Side-chain substitutions in a minibinder against a CoA-binding domain

The target was a bacterial CoA-binding domain-containing protein, of which this sequence may represent one domain. Its site combined strands, helices and loops, with both nonpolar and charged side chains.

Target sequence: MSDARPKVAVVGASLDRSKFGNKAVRAFVDQGWEVFPVHPKLTEIEGLRAYPNLAAIPETHLERVSLYVPPEIGIGVLDQIAAKQVDEIWLNPGTESPALLERAEALGLNVIQACSILAIGEHPGKY

Starting binder, 79 residues: MTIREIFRDARRRVRRIRVSRRLLRLILRQLVRASESQERSFRRSGRGEAHYARIAANIADFFVSDLEAGGPYVDELYR

Predicted starting complex, target first:
Amino acid sequence: MSDARPKVAVVGASLDRSKFGNKAVRAFVDQGWEVFPVHPKLTEIEGLRAYPNLAAIPETHLERVSLYVPPEIGIGVLDQIAAKQVDEIWLNPGTESPALLERAEALGLNVIQACSILAIGEHPGKY
Amino acid sequence: MTIREIFRDARRRVRRIRVSRRLLRLILRQLVRASESQERSFRRSGRGEAHYARIAANIADFFVSDLEAGGPYVDELYR
Repeated sequence: MSDARPKVAVVGASLDRSKFGNKAVRAFVDQGWEVFPVHPKLTEIEGLRAYPNLAAIPETHLERVSLYVPPEIGIGVLDQIAAKQVDEIWLNPGTESPALLERAEALGLNVIQACSILAIGEHPGKY
Repeated sequence: MTIREIFRDARRRVRRIRVSRRLLRLILRQLVRASESQERSFRRSGRGEAHYARIAANIADFFVSDLEAGGPYVDELYR
């Protein structure tokens, strides 16, 4: 039996297929990831159960958390990330700020400032 | 190639592409951010450099290819 799929939480997932938070969900699914969309109110996104926050996700380890929220919101998410075992935190374009990066450093988080879709070898224009 | 070399090569290549100053500045900034953050993450994570080099290559190849085509996806990405 093969190992479980790599796991990613998409924070700022959206129902709007033109938004990168939705494109990312679809791209990670296409690449064989187990995807946990995170949105404060939505319960389903692209046929997947959506979670109101990271704590609600029933996994202690996630390979990635990908952020698609403004840095003012993302700063609060970092504390939730620190409470899990997350290998990489992806700050997509527009999600970073000096304050957020300073907090991530203080928490010892492994942050990458780049597009999550490109990182898995997908092309944003395909979605 | 190392993470640093991949992104340095990409920055060199994008400077040769005829695009607006705005797009060039945006992309060079993103390539620097990607390089520095991935180098730091590689040092901290215990994952092999090959993992991060594949990510770097995907990002670099995308930016070069898109800019060679006039930058339609880069322009959309940063709107």

All structures and binding outcomes here were computed, not measured. Each step changed the template, meaning the best design so far. Substitutions refer to the binder, and target residues are labelled as such.

1. With p.Ser41Gln in helix 2, predicted binding was much weaker. Serine had rested against target Ile112, a strand residue, and the variant could not be placed reliably. The longer glutamine may have lacked room.

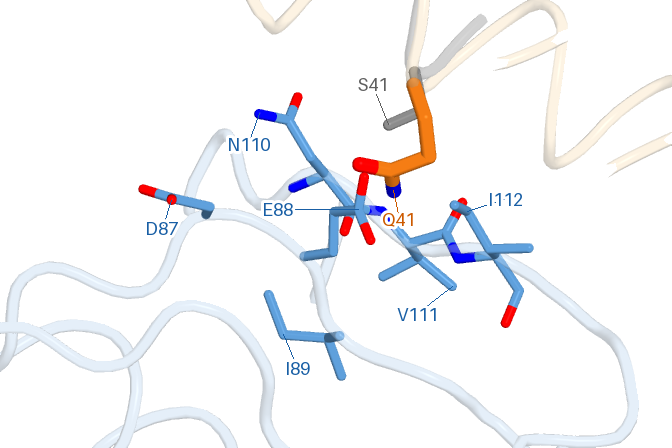
Substitution p.Ser41Gln near target Asn110 and Ile112, with the old side chain gray, the new one orange and target residues blue. Dashes in these pictures mark polar contacts in a single prediction; the text follows the consensus of the predictions, so the two can differ.

2. The helix 2 substitution p.Gln30Tyr left predicted binding about the same. Glutamine had grazed target Pro93, Glu96 and Gln113. Tyrosine lay against target Pro93 and Ala114 and hydrogen-bonded to the target backbone at Cys115, but binder Arg33 lost its packing against target Glu96, perhaps offsetting the gain. The template stayed.

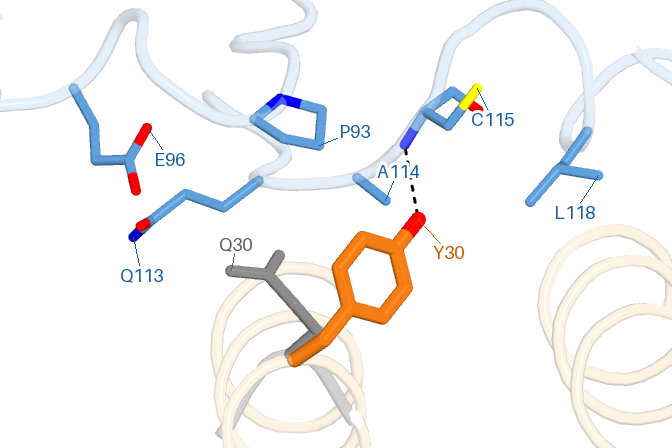
Substitution p.Gln30Tyr with target Pro93, Ala114 and Cys115.

3. In helix 3, p.Asn58Ser had a large negative predicted effect. Asparagine had only brushed target Leu118, Ala119 and Gly121, yet the variant had no dependable binding mode. Such light contacts did not explain the loss.

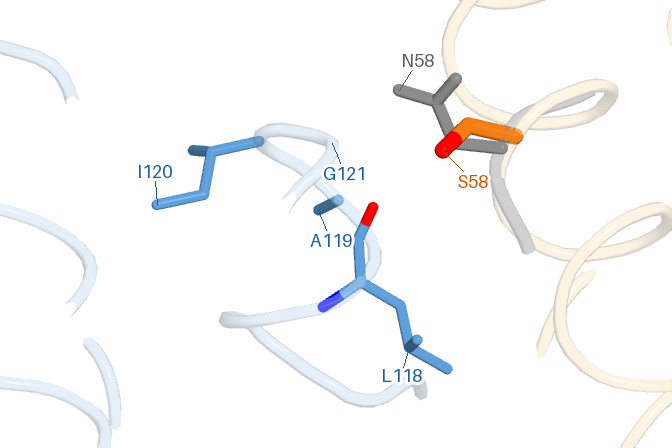
Substitution p.Asn58Ser near target Leu118, Ala119 and Gly121.

4. Predicted binding was far weaker after p.Tyr52His in helix 3. Tyrosine had hydrogen-bonded to target Glu88, on a strand. The shorter histidine may have failed to reach that carboxylate, although no reliable complex was available to show this.

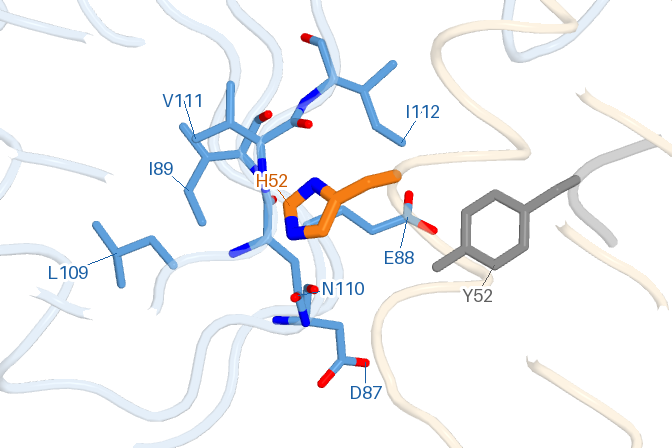
Substitution p.Tyr52His near target Glu88 and Asn110.

5. With p.Gln38Leu in helix 2, predicted binding became much stronger. Glutamine had skimmed target Ile112, whereas leucine packed against it, probably giving that hydrocarbon side chain a better partner than a polar amide. Elsewhere, binder Asn58 gained a hydrogen bond to the target backbone at Ala119 and contact with target Gly121, while binder Leu77 reached target Cys115. This variant became the template.

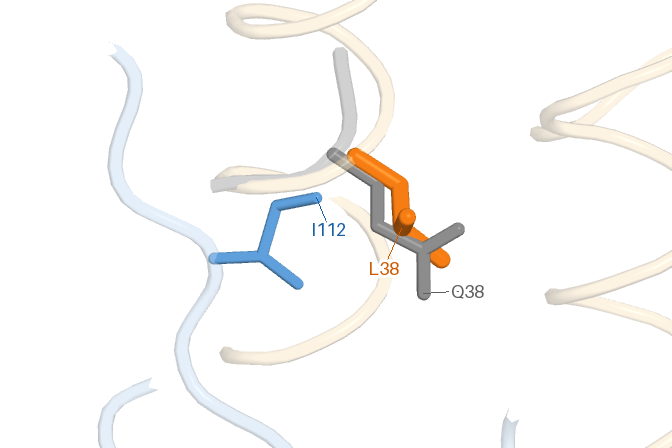
Substitution p.Gln38Leu beside target Ile112.

6. Together, p.Arg44Ala, p.Ile55Ala, p.Phe62Tyr and p.Tyr78Arg had a strongly negative predicted effect. The binder sat differently on the target. Position 44 lost its salt bridge to target Glu105 and its hydrogen bond to the target backbone at Leu109. Position 55 moved from target Trp90 and Ala119 to Pro93, which position 78 no longer touched. Position 62 left target Leu118, Pro124 and His123 for a patch around Tyr68 and Gly94. No single substitution could be blamed.

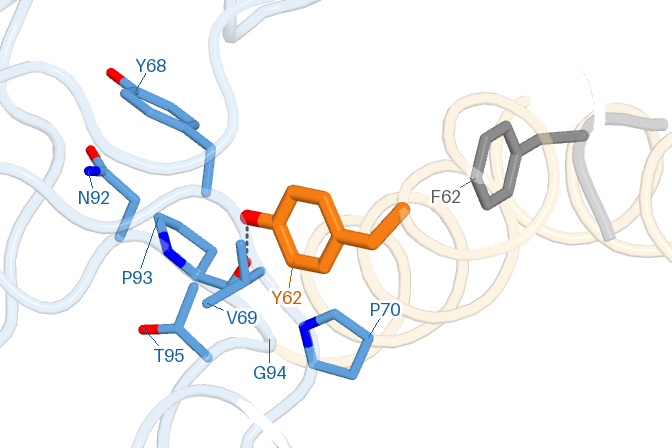
Substitution p.Phe62Tyr with target Tyr68, Pro93 and Gly94.

7. Combining p.Ser37Asn, p.His51Tyr, p.Asn58Tyr and p.Pro72Ile made predicted binding much weaker. Binder Tyr51 hydrogen-bonded to target Arg64 and Glu88, binder Tyr58 met target Ile120 and Gly121, and position 72 stayed out of steady contact. However, position 37 lost its packing against target Ile112 and its hydrogen bond to the target backbone at Gln113, and binder Glu76 lost its salt bridge to target Lys23. The losses apparently outweighed the gains.

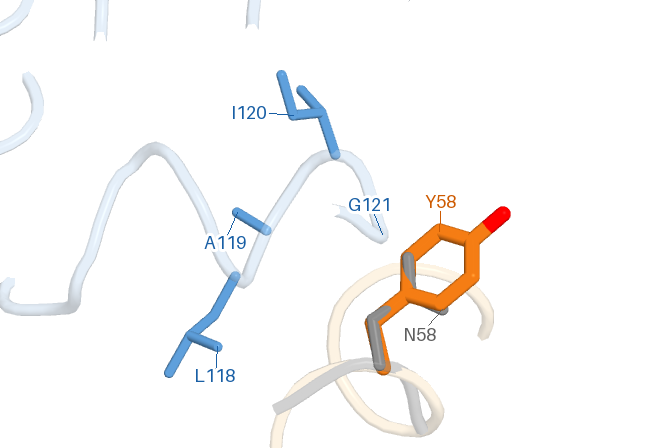
Substitution p.Asn58Tyr near target Ala119, Ile120 and Gly121.

8. The predicted effect of p.Tyr52Glu was large and negative. No trustworthy complex emerged. Glutamate replaced a hydrogen-bond donor with a negative charge near target Glu88, which would probably repel it. Taken with step 4, this suggested a need for tyrosine's reach and hydroxyl group.

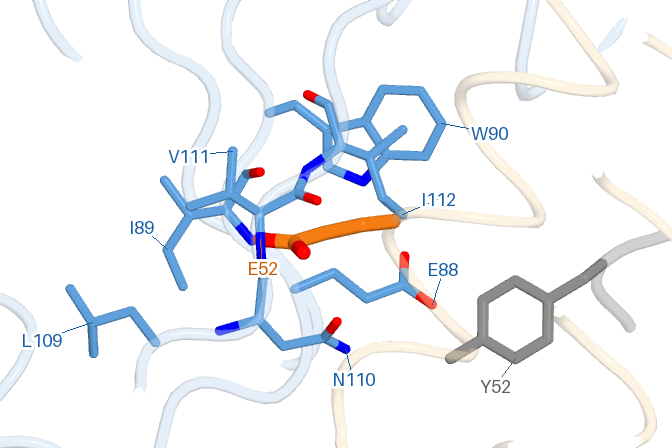
Substitution p.Tyr52Glu near target Glu88, Asn110 and Ile112.

9. The set p.Ala10Gly, p.Arg33Trp, p.Ser37Asn and p.Ser41Gln gave far weaker predicted binding, and the binder's placement was uncertain. Ala10, in helix 1, had made no lasting target contact, but Arg33 had paired with target Glu96 and both serines had lain against target Ile112. Lost charge and crowding were plausible causes, though their shares could not be separated.

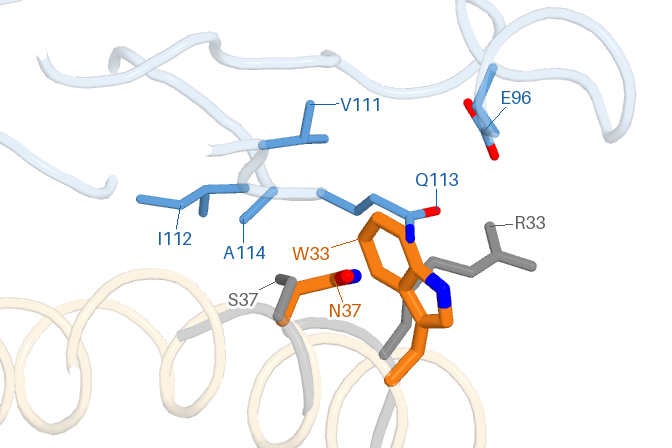
Substitutions p.Arg33Trp and p.Ser37Asn near target Glu96, Ile112 and Gln113.

10. After p.Leu38Tyr, predicted binding was much weaker. Leucine had fitted against target Ile112, whereas the variant found no convincing fit. A bulky ring with a polar hydroxyl may have been hard to bury on this nonpolar patch.

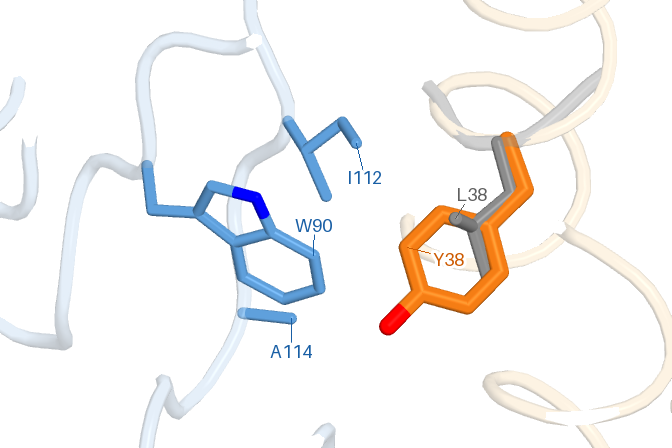
Substitution p.Leu38Tyr with target Trp90, Ile112 and Ala114.

11. In helix 2, p.Arg40Tyr had an essentially neutral predicted effect. Arginine had lacked a steady partner, and tyrosine hydrogen-bonded to target Glu105. Binder Arg44, however, lost its salt bridge to that same glutamate, so one interaction seemed to replace another. The template was unchanged.

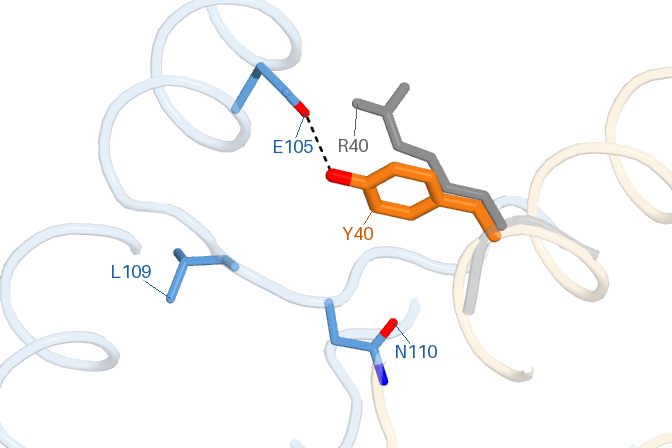
Substitution p.Arg40Tyr near target Glu105 and Leu109.

12. On its own, p.Ser37Asn had a strongly negative predicted effect. Asparagine kept the hydrogen bond to the target backbone at Gln113 and added another to its side chain. Yet binder positions 37 and 38 both stopped packing against target Ile112, and binder Glu76 lost its salt bridge to target Lys23. Serine's small size probably let helix 2 sit close, which an extra hydrogen bond could not make up for.

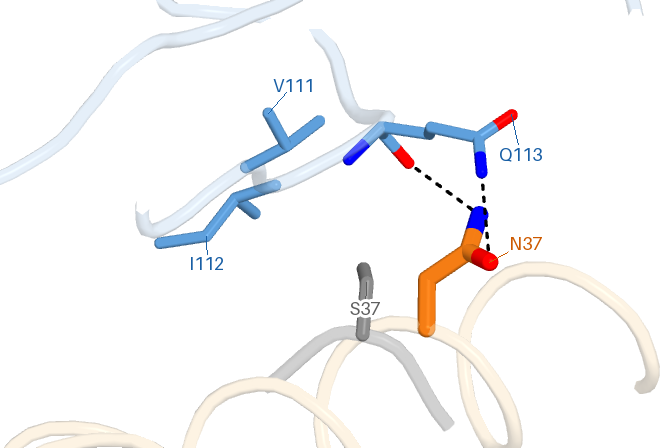
Substitution p.Ser37Asn beside target Ile112 and Gln113.

13. Predicted binding was stronger with p.Ile27Ala in helix 2, and this variant became the template. Neither side chain touched the target consistently, so the contacts did not explain the gain.

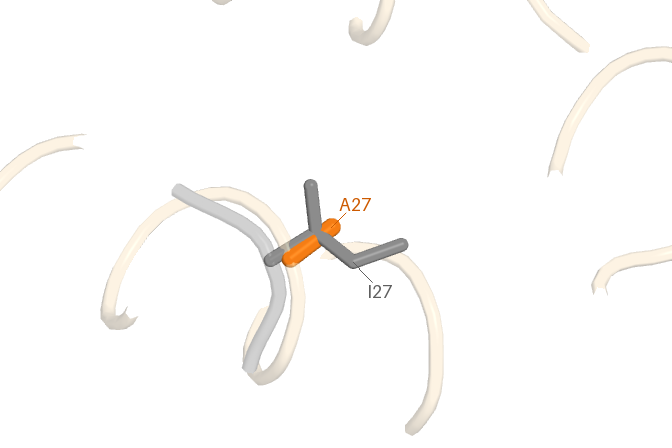
Substitution p.Ile27Ala, with no target residue near enough to draw.

14. With p.Arg40Val, p.Arg44Leu, p.Tyr52Arg and p.Tyr73Asp, predicted binding was far weaker. In this template both arginines had formed salt bridges to target Glu105, which their nonpolar replacements could not do. Position 52 lost its light contact with target Glu88, Asn110 and Ile112. In helix 4, Asp73 only grazed target His123 and Gly125, where tyrosine had packed. Any of these losses could have contributed.

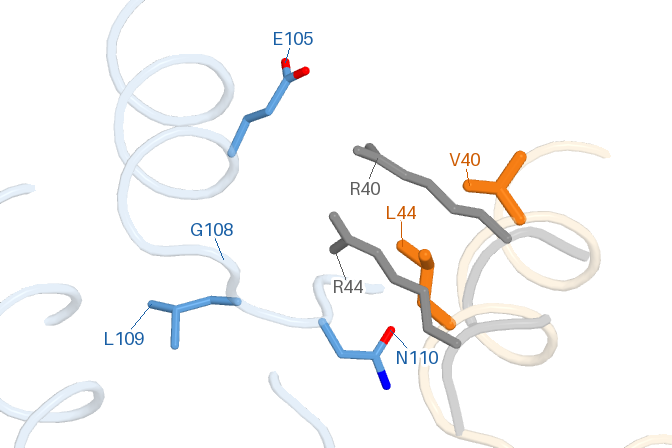
Substitutions p.Arg44Leu and p.Arg40Val near target Glu105 and Asn110.

15. The joint predicted effect of p.Phe42Ala, p.Ala57Arg, p.Asn58Trp and p.Phe63His was positive, and all four entered the template. Positions 42 and 57 made no steady target contact, and position 63 still just brushed target Leu118. Trp58 exchanged asparagine's backbone hydrogen bond for broader packing across target Ala119, Ile120 and Gly121. Binder Tyr52 also gained packing against target Glu88 and a hydrogen bond to target Asn110. The large indole ring plausibly helped, but its effect was not isolated.

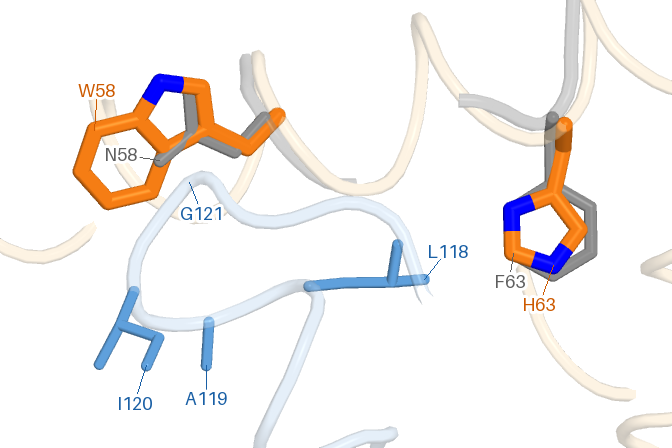
Substitutions p.Asn58Trp and p.Phe63His with target Leu118 through Gly121.

16. In helix 3, p.Ile59Gln made predicted binding weaker. Isoleucine had lightly touched target Ala114 and Leu118, while glutamine packed against the latter and hydrogen-bonded to the target backbone at Cys115. Stripping water from the amide may have cost more than the new bond returned.

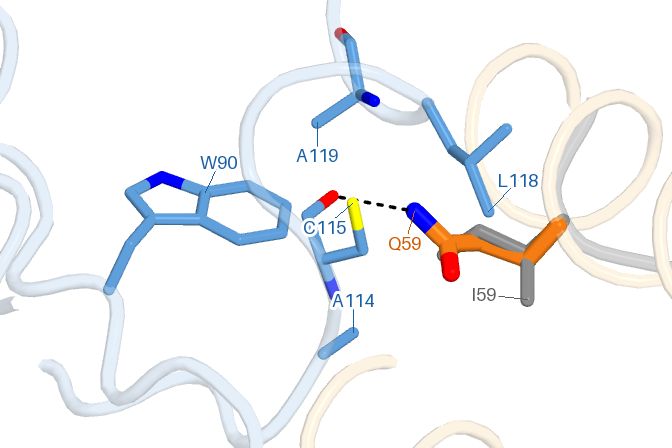
Substitution p.Ile59Gln near target Ala114, Cys115 and Leu118.

17. The predicted effect of p.Leu38Phe was negative. Phenylalanine kept contact with target Ile112 and reached target Trp90 and Ala114. However, binder Ser41 stopped packing against target Ile112, and binder Trp58 shifted from target Ala119 and Ile120 toward Leu118 and Glu122. The ring seemed to gain its contacts by displacing others.

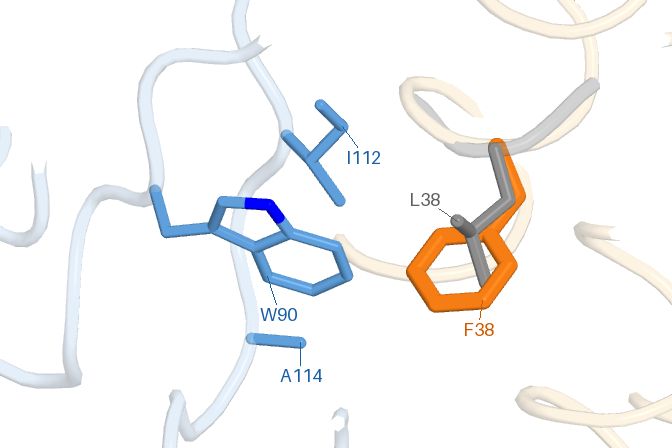
Substitution p.Leu38Phe with target Trp90, Ile112 and Ala114.

The best design came from step 15 and carried p.Ile27Ala, p.Gln38Leu, p.Phe42Ala, p.Ala57Arg, p.Asn58Trp and p.Phe63His. Its predicted binding was much stronger than that of the start, and its interface was modelled with confidence.

Final binder: MTIREIFRDARRRVRRIRVSRRLLRLALRQLVRASESLERSARRSGRGEAHYARIARWIADFHVSDLEAGGPYVDELYR

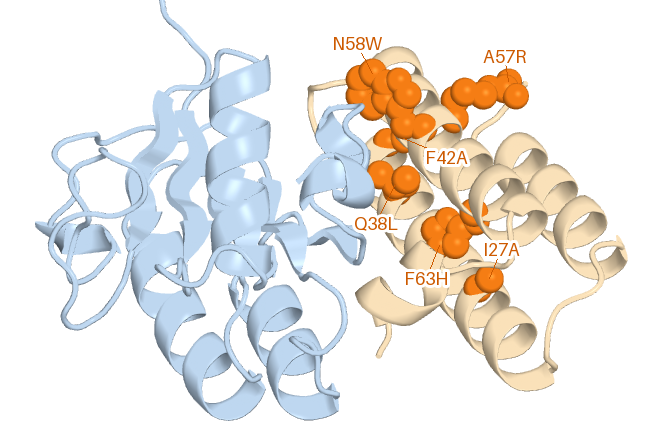
The final complex, with the target pale blue, the binder pale orange and side chains differing from the start as orange spheres.

The predictions favored a close fit of helix 2 around target Ile112, with small serines at binder positions 37 and 41 and a medium-sized nonpolar leucine at 38. In helix 3, they favored a design with hydrophobic Ile55, Trp58 and Phe62 covering target Trp90 and the stretch from Leu118 to Pro124. From helix 4, Tyr73 lay against target His123, and Leu77 and Tyr78 against target Pro93. Polar pairs completed the interface: binder His51 and Tyr52 with target Glu88, and binder Arg33, Arg44 and Glu76 with target Glu96, Glu105 and Lys23, respectively. Many of these positions were never varied alone. The predictions disfavored larger amides at 37 or 41, glutamine or aromatic rings at 38, histidine or glutamate at 52, serine at 58 and glutamine at 59, even where the new side chain added contacts of its own.